Biochemist: How does a small helical binder hold on to a surface that mixes greasy side chains, charged groups and polar backbone, all competing with water? Our target is EthD, an ethyl tert-butyl ether degradation protein from Pseudomonadota.

The target sequence is: MIKVTALYRWREGATFNHDYYHGEHMRIARAALQPLGLLRLESDRVLYPGEPRPGQVVALTNAFFGNLTQAQTAAKQTAAVLMADVPNYTNIAPESYIAQLNEHSLTTAA

The starting minibinder is: SDEEEQEDRGEELVRMFTHNAEVMGLDAEKIEKLAKDVAEAAKKGAKALEKAAKKLAKALEESGSDYRYFFRYVEQLVAHDPEMREVVRRLMQ

Folding the sequences together gives this model.
Amino acid sequence: MIKVTALYRWREGATFNHDYYHGEHMRIARAALQPLGLLRLESDRVLYPGEPRPGQVVALTNAFFGNLTQAQTAAKQTAAVLMADVPNYTNIAPESYIAQLNEHSLTTAA
Amino acid sequence: SDEEEQEDRGEELVRMFTHNAEVMGLDAEKIEKLAKDVAEAAKKGAKALEKAAKKLAKALEESGSDYRYFFRYVEQLVAHDPEMREVVRRLMQ
């Protein structure tokens, strides 16, 4: 399973609308990615005491795909529509990563 | 300071292009170099910026990527200079 992460690092002069990001932007992302093999979508608000400092990650999204080709193709095909929405919630340029997920099972007594 | 803020935005721009190129399966080392050239050219002026930005735009276009939405961040980097903003605006058309 392949995970694509988009994250946002705080900087001086930054703004971030968390309600829009987790609401409307995720609706747009689901609609765009779901036909392209999206298996799972998560969005995170990073928790800190107080206000974010420059360099701290304040928000991120994880999108999951079955293989590398599907993930890269989905990223290329949706870049325009997803990037067009970014100004509606932040002036931070997203930083993205693609990784192979290595999931570790927690043993249960079942 | 204004210089520290511009340097931070240049670094943000380079990270954005580099890592998004990796995610899209492009040549991220080439894109990183071209993005660094754009960030440096933005310190010099519109002529230098146009040369550097055209090379980055060409590399992205040859890779099948719609670079226009990514160039919003180049426009932000040079927002203080009307001549450089015009260069970026023309490339985004």
């Amino acid at each position: 399973m392949i995970k694509v992460t988009a994250l946002y690092r705080w900087r001086e002069g930054a703004t971030f609308n968390h309600d829009y990001y987790h609401g409307e932007h995720m609706r747009i992302a689901r609609a765009a990615l779901q036909p392209l093999g999206l298996l799972r979508l998560e969005s995170d608000r990073v928790l800190y005491p107080g206000e974010p400092r420059p360099g701290q990650v304040v928000a991120l999204t994880n999108a999951f795909f079955g293989n590398l080709t599907q993930a890269q193709t989905a990223a290329k095909q949706t870049a325009a529509v997803l990037m067009a929405d970014v100004p509606n919630y932040t002036n931070i340029a997203p930083e993205s990563y693609i990784a192979q997920l290595n999931e570790h099972s927690l043993t249960t007594a079942a | 300071s204004d210089e520290e803020e511009q340097e931070d935005r240049g670094e943000e721009l380079v990270r954005m292009f580099t890592h998004n190129a990796e995610v899209m399966g492009l040549d991220a080392e080439k894109i990183e170099k071209l993005a660094k050239d754009v960030a440096e050219a933005a310190k010099k002026g519109a002529k230098a910026l146009e040369k550097a930005a055209k090379k980055l735009a060409k590399a992205l276009e040859e890779s099948g990527s719609d670079y226009r939405y990514f160039f919003r961040y180049v426009e932000q980097l040079v927002a203080h200079d009307p001549e450089m903003r015009e260069v970026v605006r023309r490339l985004m058309q």

Structural biologist: It has to cover nonpolar surface without stranding polar groups, across a site built from helix, strand and loops. All the structures and binding effects here are computed, with no experimental measurements behind them. Each step makes one mutation in the best design so far and is compared with that design.

Biochemist: Start with E5P, in the binder's first helix. The glutamate lies against the target's E12, close to a like charge.

Structural biologist: Predicted binding is about the same, so E5 stays. Proline makes no steady target contact. Relief from repulsion may offset the lost packing, or the position may simply matter little.

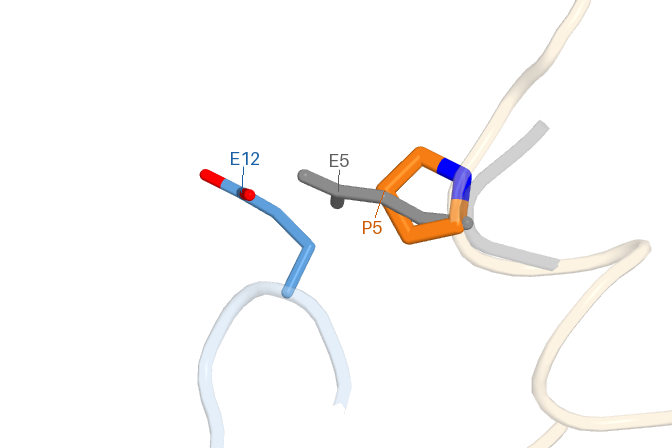
E5P near target E12, with the old side chain gray, the new one orange and the target blue. These views use one predicted model apiece and draw its polar contacts as dashes; only those that persist from model to model count as bonds in the text.

Biochemist: The binder's own E12 rests on target R11, I92 and A93 and forms a salt bridge with R11. What does E12D do?

Structural biologist: It leaves predicted affinity essentially unchanged, and is not kept. The shorter aspartate loses those contacts, and the salt bridge from binder R15 to target E95 goes too. Neither ion pair seems essential in this design.

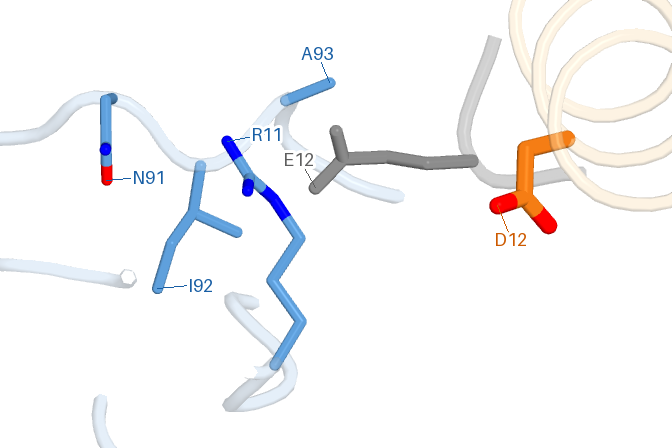
E12D with target R11, N91, I92 and A93.

Biochemist: Binder R9 sits near another positive charge, the target's R11. What about reversing it with R9D?

Structural biologist: By the model, that variant is about as likely to bind, so R9 remains. Aspartate finds no lasting partner, and binder E12 loses its salt bridge to target R11. Reversing a charge need not create an ion pair.

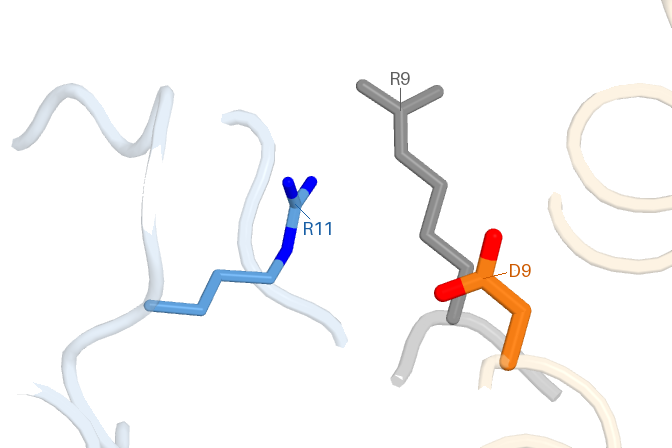
R9D beside target R11.

Biochemist: In the binder's fourth helix, Q76 only grazes target N91. How does Q76R fare?

Structural biologist: Predicted binding is weaker. Arginine does form a hydrogen bond to the backbone of target N91, so the contacts don't explain the loss.

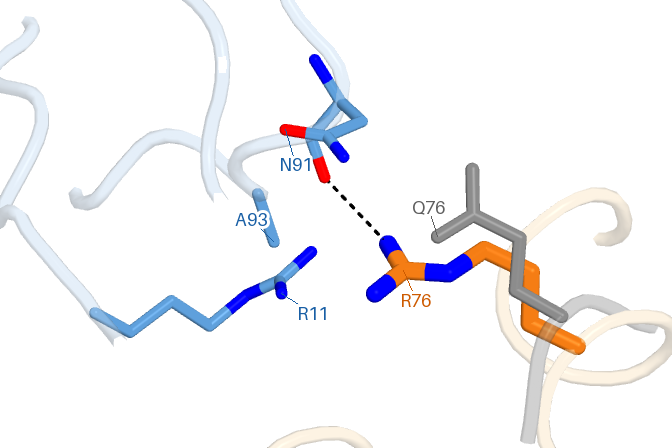
Q76R with target R11, N91 and A93.

Biochemist: On the same helix, Y73 lies against target M83 and A93. What happens with Y73L?

Structural biologist: Predicted affinity decreases. Leucine keeps A93 but loses M83. Elsewhere, binder N20 loses its hydrogen bond to target S96, and binder R72 leaves target P87. The smaller side chain probably cannot span the surface that the ring covers.

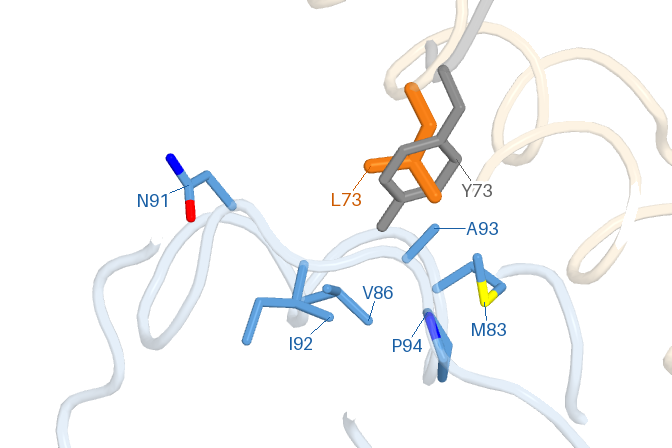
Y73L among target M83, V86, I92, A93 and P94.

Biochemist: Back in the first helix, M16 touches target A93. And M16L?

Structural biologist: That design is less likely to bind, by the model, although leucine touches both A93 and E95 on the target. Its branched shape may fit less comfortably than flexible methionine, but the contacts alone give no clear reason.

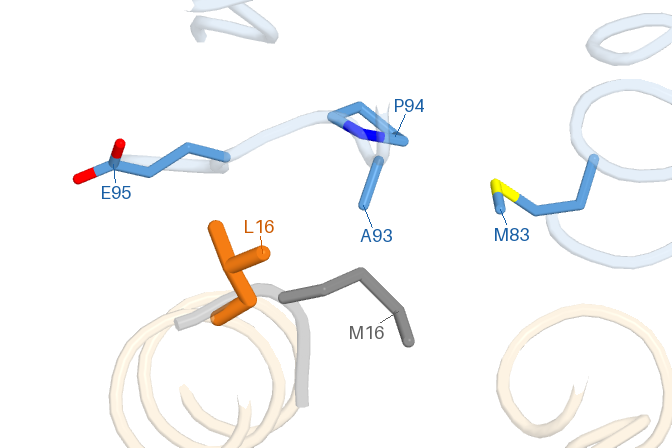
M16L with target M83, A93, P94 and E95.

Biochemist: Take binder E12 again, with its salt bridge to target R11 and its packing against I92 and A93. What does E12M give?

Structural biologist: Far weaker predicted binding, and the model cannot place the binder reliably. Since aspartate is tolerated without the salt bridge, losing that bridge is not a sufficient explanation. An acidic or at least polar group may be what matters here.

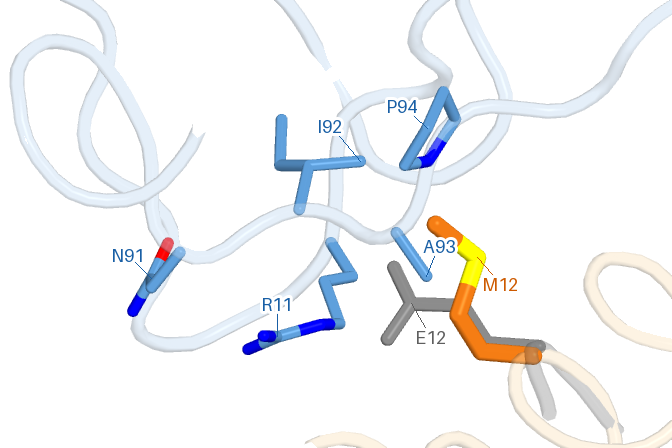
E12M laid onto the earlier design's pose, with target R11, N91, I92, A93 and P94.

Biochemist: Binder V23, further along that helix, sits on the target's strand residues S96, Y97 and I98. What follows from V23H?

Structural biologist: Predicted affinity decreases sharply, with no dependable bound arrangement to read contacts from. I would infer that this spot suits a compact nonpolar group, and that histidine is too large, too polar or both.

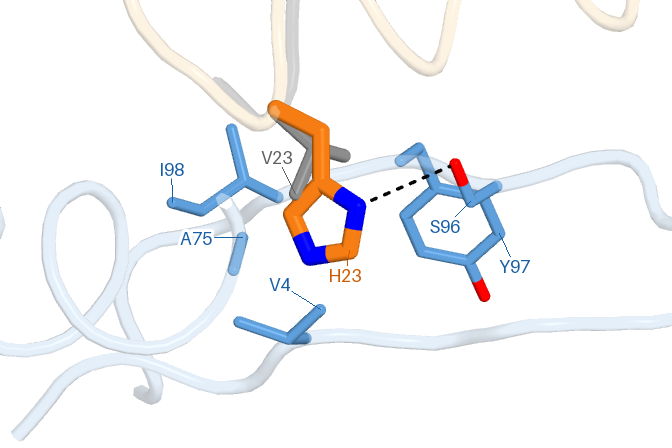
V23H with target V4, A75, S96, Y97 and I98.

Biochemist: One turn earlier, binder H19 lies along target E95, S96 and Y97. How does H19V compare?

Structural biologist: Predicted binding weakens. Valine retains only S96, and binder E12 loses its salt bridge to target R11. Valine covers less of the strand and has no side-chain hydrogen bond to offer in return, which may account for the loss.

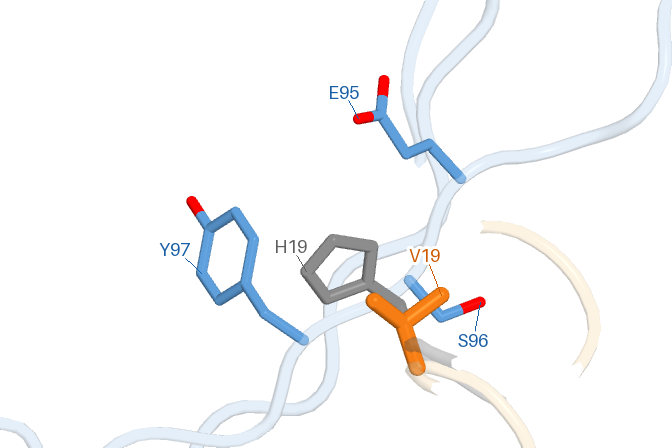
H19V against target E95, S96 and Y97.

Biochemist: What if binder R9, with its charge near target R11, becomes aromatic through R9W?

Structural biologist: The model makes it less likely to bind. Tryptophan lies against R11 and the like-charge pairing is gone, so the contacts leave this unexplained. The starting sequence is still the best design so far.

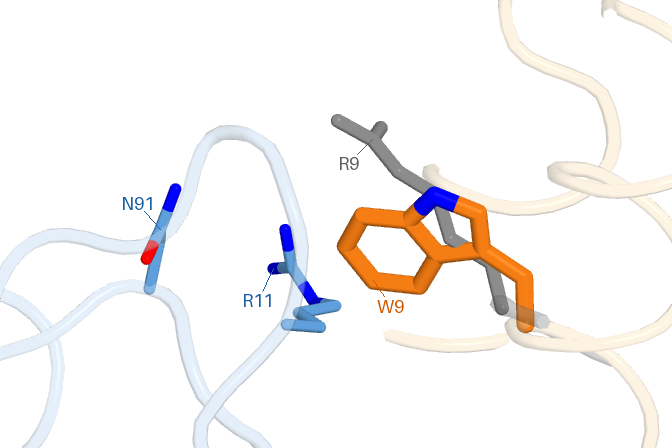
R9W with target R11 and N91.

Biochemist: Y69, in the binder's fourth helix, touches A80 and A84 on the target's helix. What does Y69P do?

Structural biologist: Predicted binding is stronger, and this becomes the best design so far. Proline nestles against target A80 and M83. Its compact ring may suit that surface better than bulky tyrosine. It also sits near the start of its helix, where proline's missing backbone NH usually costs little and its rigidity can help.

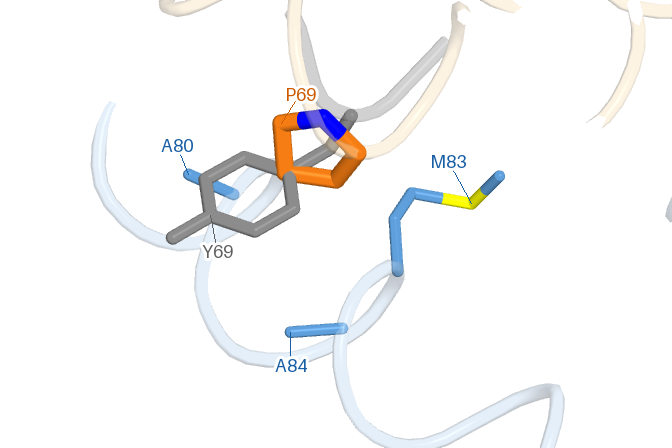
Y69P beside target A80, M83 and A84.

Biochemist: With Y69P carried forward, the next step is F70S. That phenylalanine contacts target A79 and M83.

Structural biologist: There is no appreciable change in predicted affinity, so F70 stays. Serine hardly reaches M83, but contacts appear elsewhere, including binder D66 with target A80 and binder P69 with target A84. Those may compensate for the missing ring.

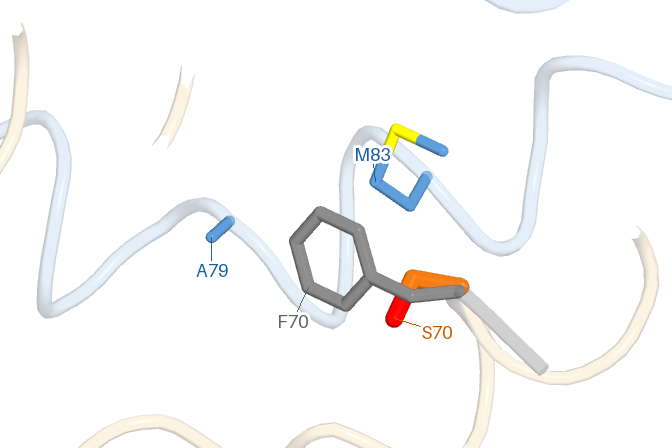
F70S with target A79 and M83.

Biochemist: G25, in a binder loop, just brushes target Q72. What about giving it a side chain with G25H?

Structural biologist: Predicted binding holds about level, and glycine is retained. Histidine does settle against Q72, but extra contact at this spot appears to be worth little.

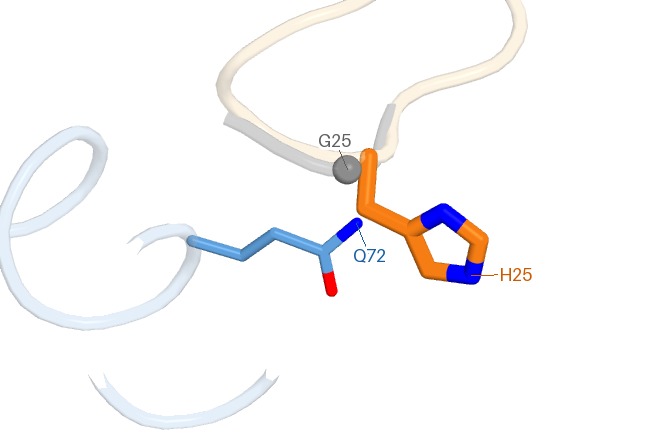
G25H next to target Q72.

Biochemist: And V23Q, where the binder's valine meets target S96, Y97 and I98?

Structural biologist: By the model, it is far less likely to bind, and no trustworthy placement emerges. Glutamine is flexible where histidine has a rigid ring, yet both fare badly. Both are also larger and more polar than valine, so we cannot separate size from polarity.

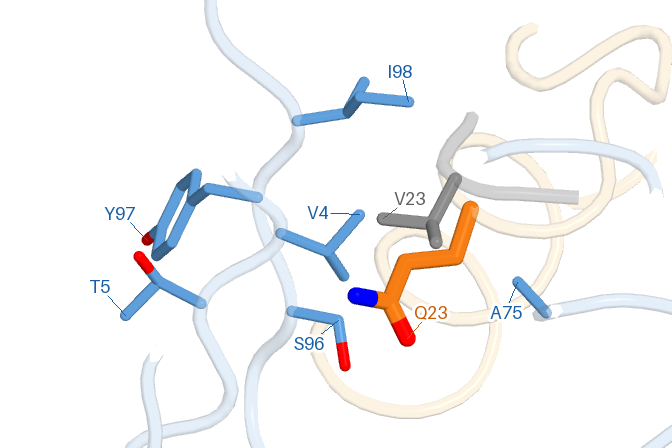
V23Q laid onto the earlier design's pose, with target V4, T5, A75, S96, Y97 and I98.

Biochemist: Binder Y73 still touches target M83 and A93. What does removing its hydroxyl with Y73F do?

Structural biologist: Predicted affinity increases, making Y69P+Y73F the best design so far. Phenylalanine keeps both contacts and adds target V86, I92 and P94, though binder R72 loses touch with target P87. Without a hydroxyl to accommodate, the ring probably settles better into this nonpolar patch. Leucine's result suggests that the ring's size or shape matters along with its hydrophobicity.

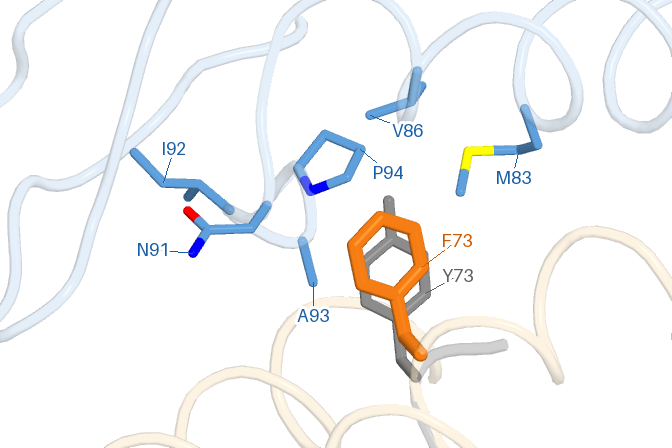
Y73F among target M83, V86, I92, A93 and P94.

Biochemist: S65, in a binder loop, makes only glancing contact with target K76. How does S65D fare?

Structural biologist: Predicted binding is much the same, so serine stays. Despite its opposite charge, aspartate also only skims K76 and forms no salt bridge. The hydrogen bond from binder N20 to target S96 disappears without an evident net cost.

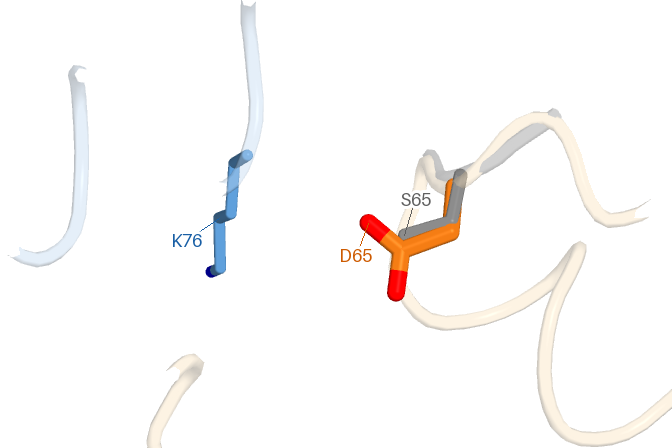
S65D near target K76.

Biochemist: What about H19P, at the binder histidine lying along target E95, S96 and Y97?

Structural biologist: Predicted binding is far weaker. Proline keeps only S96. Unlike position 69, this one lies well inside a helix, where proline probably disrupts backbone hydrogen bonding and distorts a segment that supplies much of the interface.

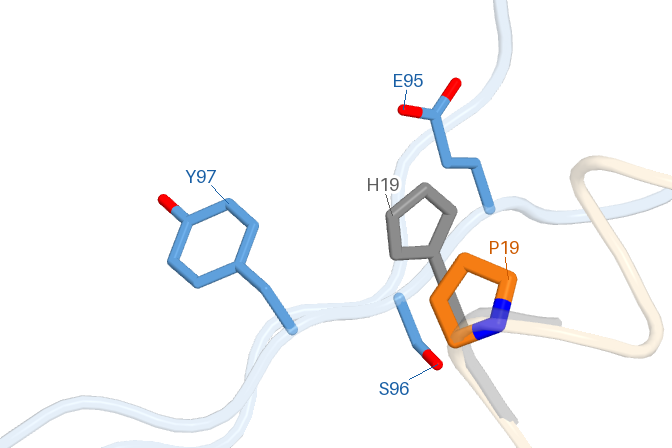
H19P against target E95, S96 and Y97.

Biochemist: Binder E5 remains against the like-charged target E12. What does E5Y change?

Structural biologist: Predicted affinity hardly moves, and the mutation is not kept. Tyrosine scarcely contacts target E12. With proline also neutral here, the position seems to contribute little.

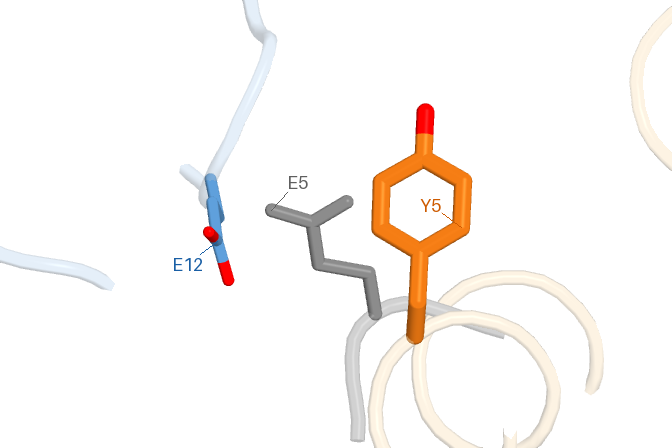
E5Y near target E12.

Biochemist: And H19T, again replacing the histidine that touches target E95, S96 and Y97?

Structural biologist: Predicted binding is stronger, so H19T is carried forward. Threonine rests on S96 and Y97 and forms a hydrogen bond to the S96 backbone. Binder N20 also gains one to the backbone of target P94. Valine has nearly the same shape but no hydroxyl, which points to hydrogen bonding as the likely advantage, although H19V is assessed without Y69P+Y73F.

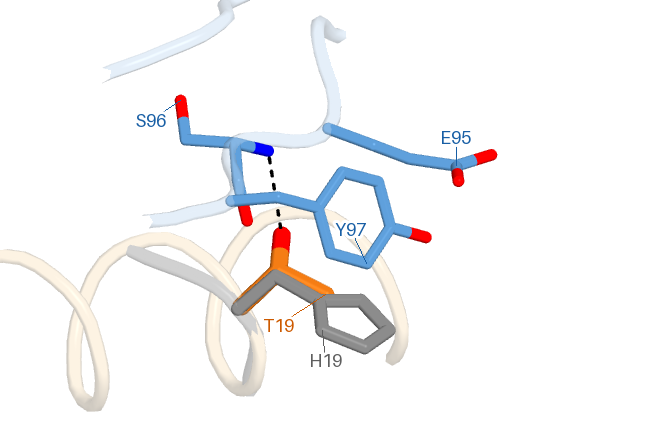
H19T against target E95, S96 and Y97.

Biochemist: Which design comes out best overall?

Structural biologist: H19T+Y69P+Y73F, with far stronger predicted binding than the start and a confidently modelled interface.

Its sequence is: SDEEEQEDRGEELVRMFTTNAEVMGLDAEKIEKLAKDVAEAAKKGAKALEKAAKKLAKALEESGSDYRPFFRFVEQLVAHDPEMREVVRRLMQ

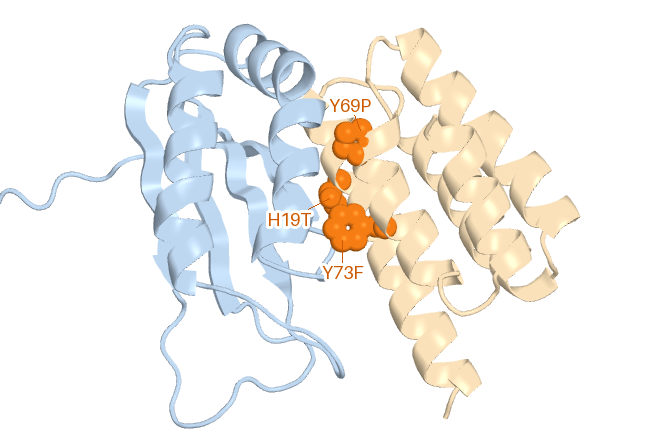
The whole final complex, with the target pale blue, the binder pale orange and the side chains of H19T+Y69P+Y73F as orange spheres.

Biochemist: So what does this target want from a binder?

Structural biologist: The predictions favor two helices with complementary jobs. The binder's first helix follows the target's strand and adjoining loop. At position 19 it does best with threonine, a small side chain that can hydrogen-bond to the backbone of target S96, while binder N20 bonds to target P94 and S96. Position 23 favors compact, nonpolar valine against target S96, Y97 and I98, and position 16 favors methionine over leucine. At binder position 12, near target R11, either acidic residue serves.

The fourth helix covers nonpolar surface. There the predictions favor proline at position 69, against target A80, M83 and A84, and phenylalanine at position 73, in the patch formed by target M83, V86, I92, A93 and P94. Binder positions 5, 25, 65 and 70 tolerate the replacements considered without gaining from them.

Biochemist: And what should a designer avoid?

Structural biologist: Predicted affinity suffers most from larger polar residues at binder position 23, proline inside the helix at 19, and methionine in place of the acid at 12. It also decreases with valine at 19, leucine at 16 or 73, tryptophan at 9 and arginine at 76. Several of those add a contact, so a new contact alone is a poor guide. The predictions favor closely fitted nonpolar side chains on the target's nonpolar patches, with small polar groups placed to meet its backbone.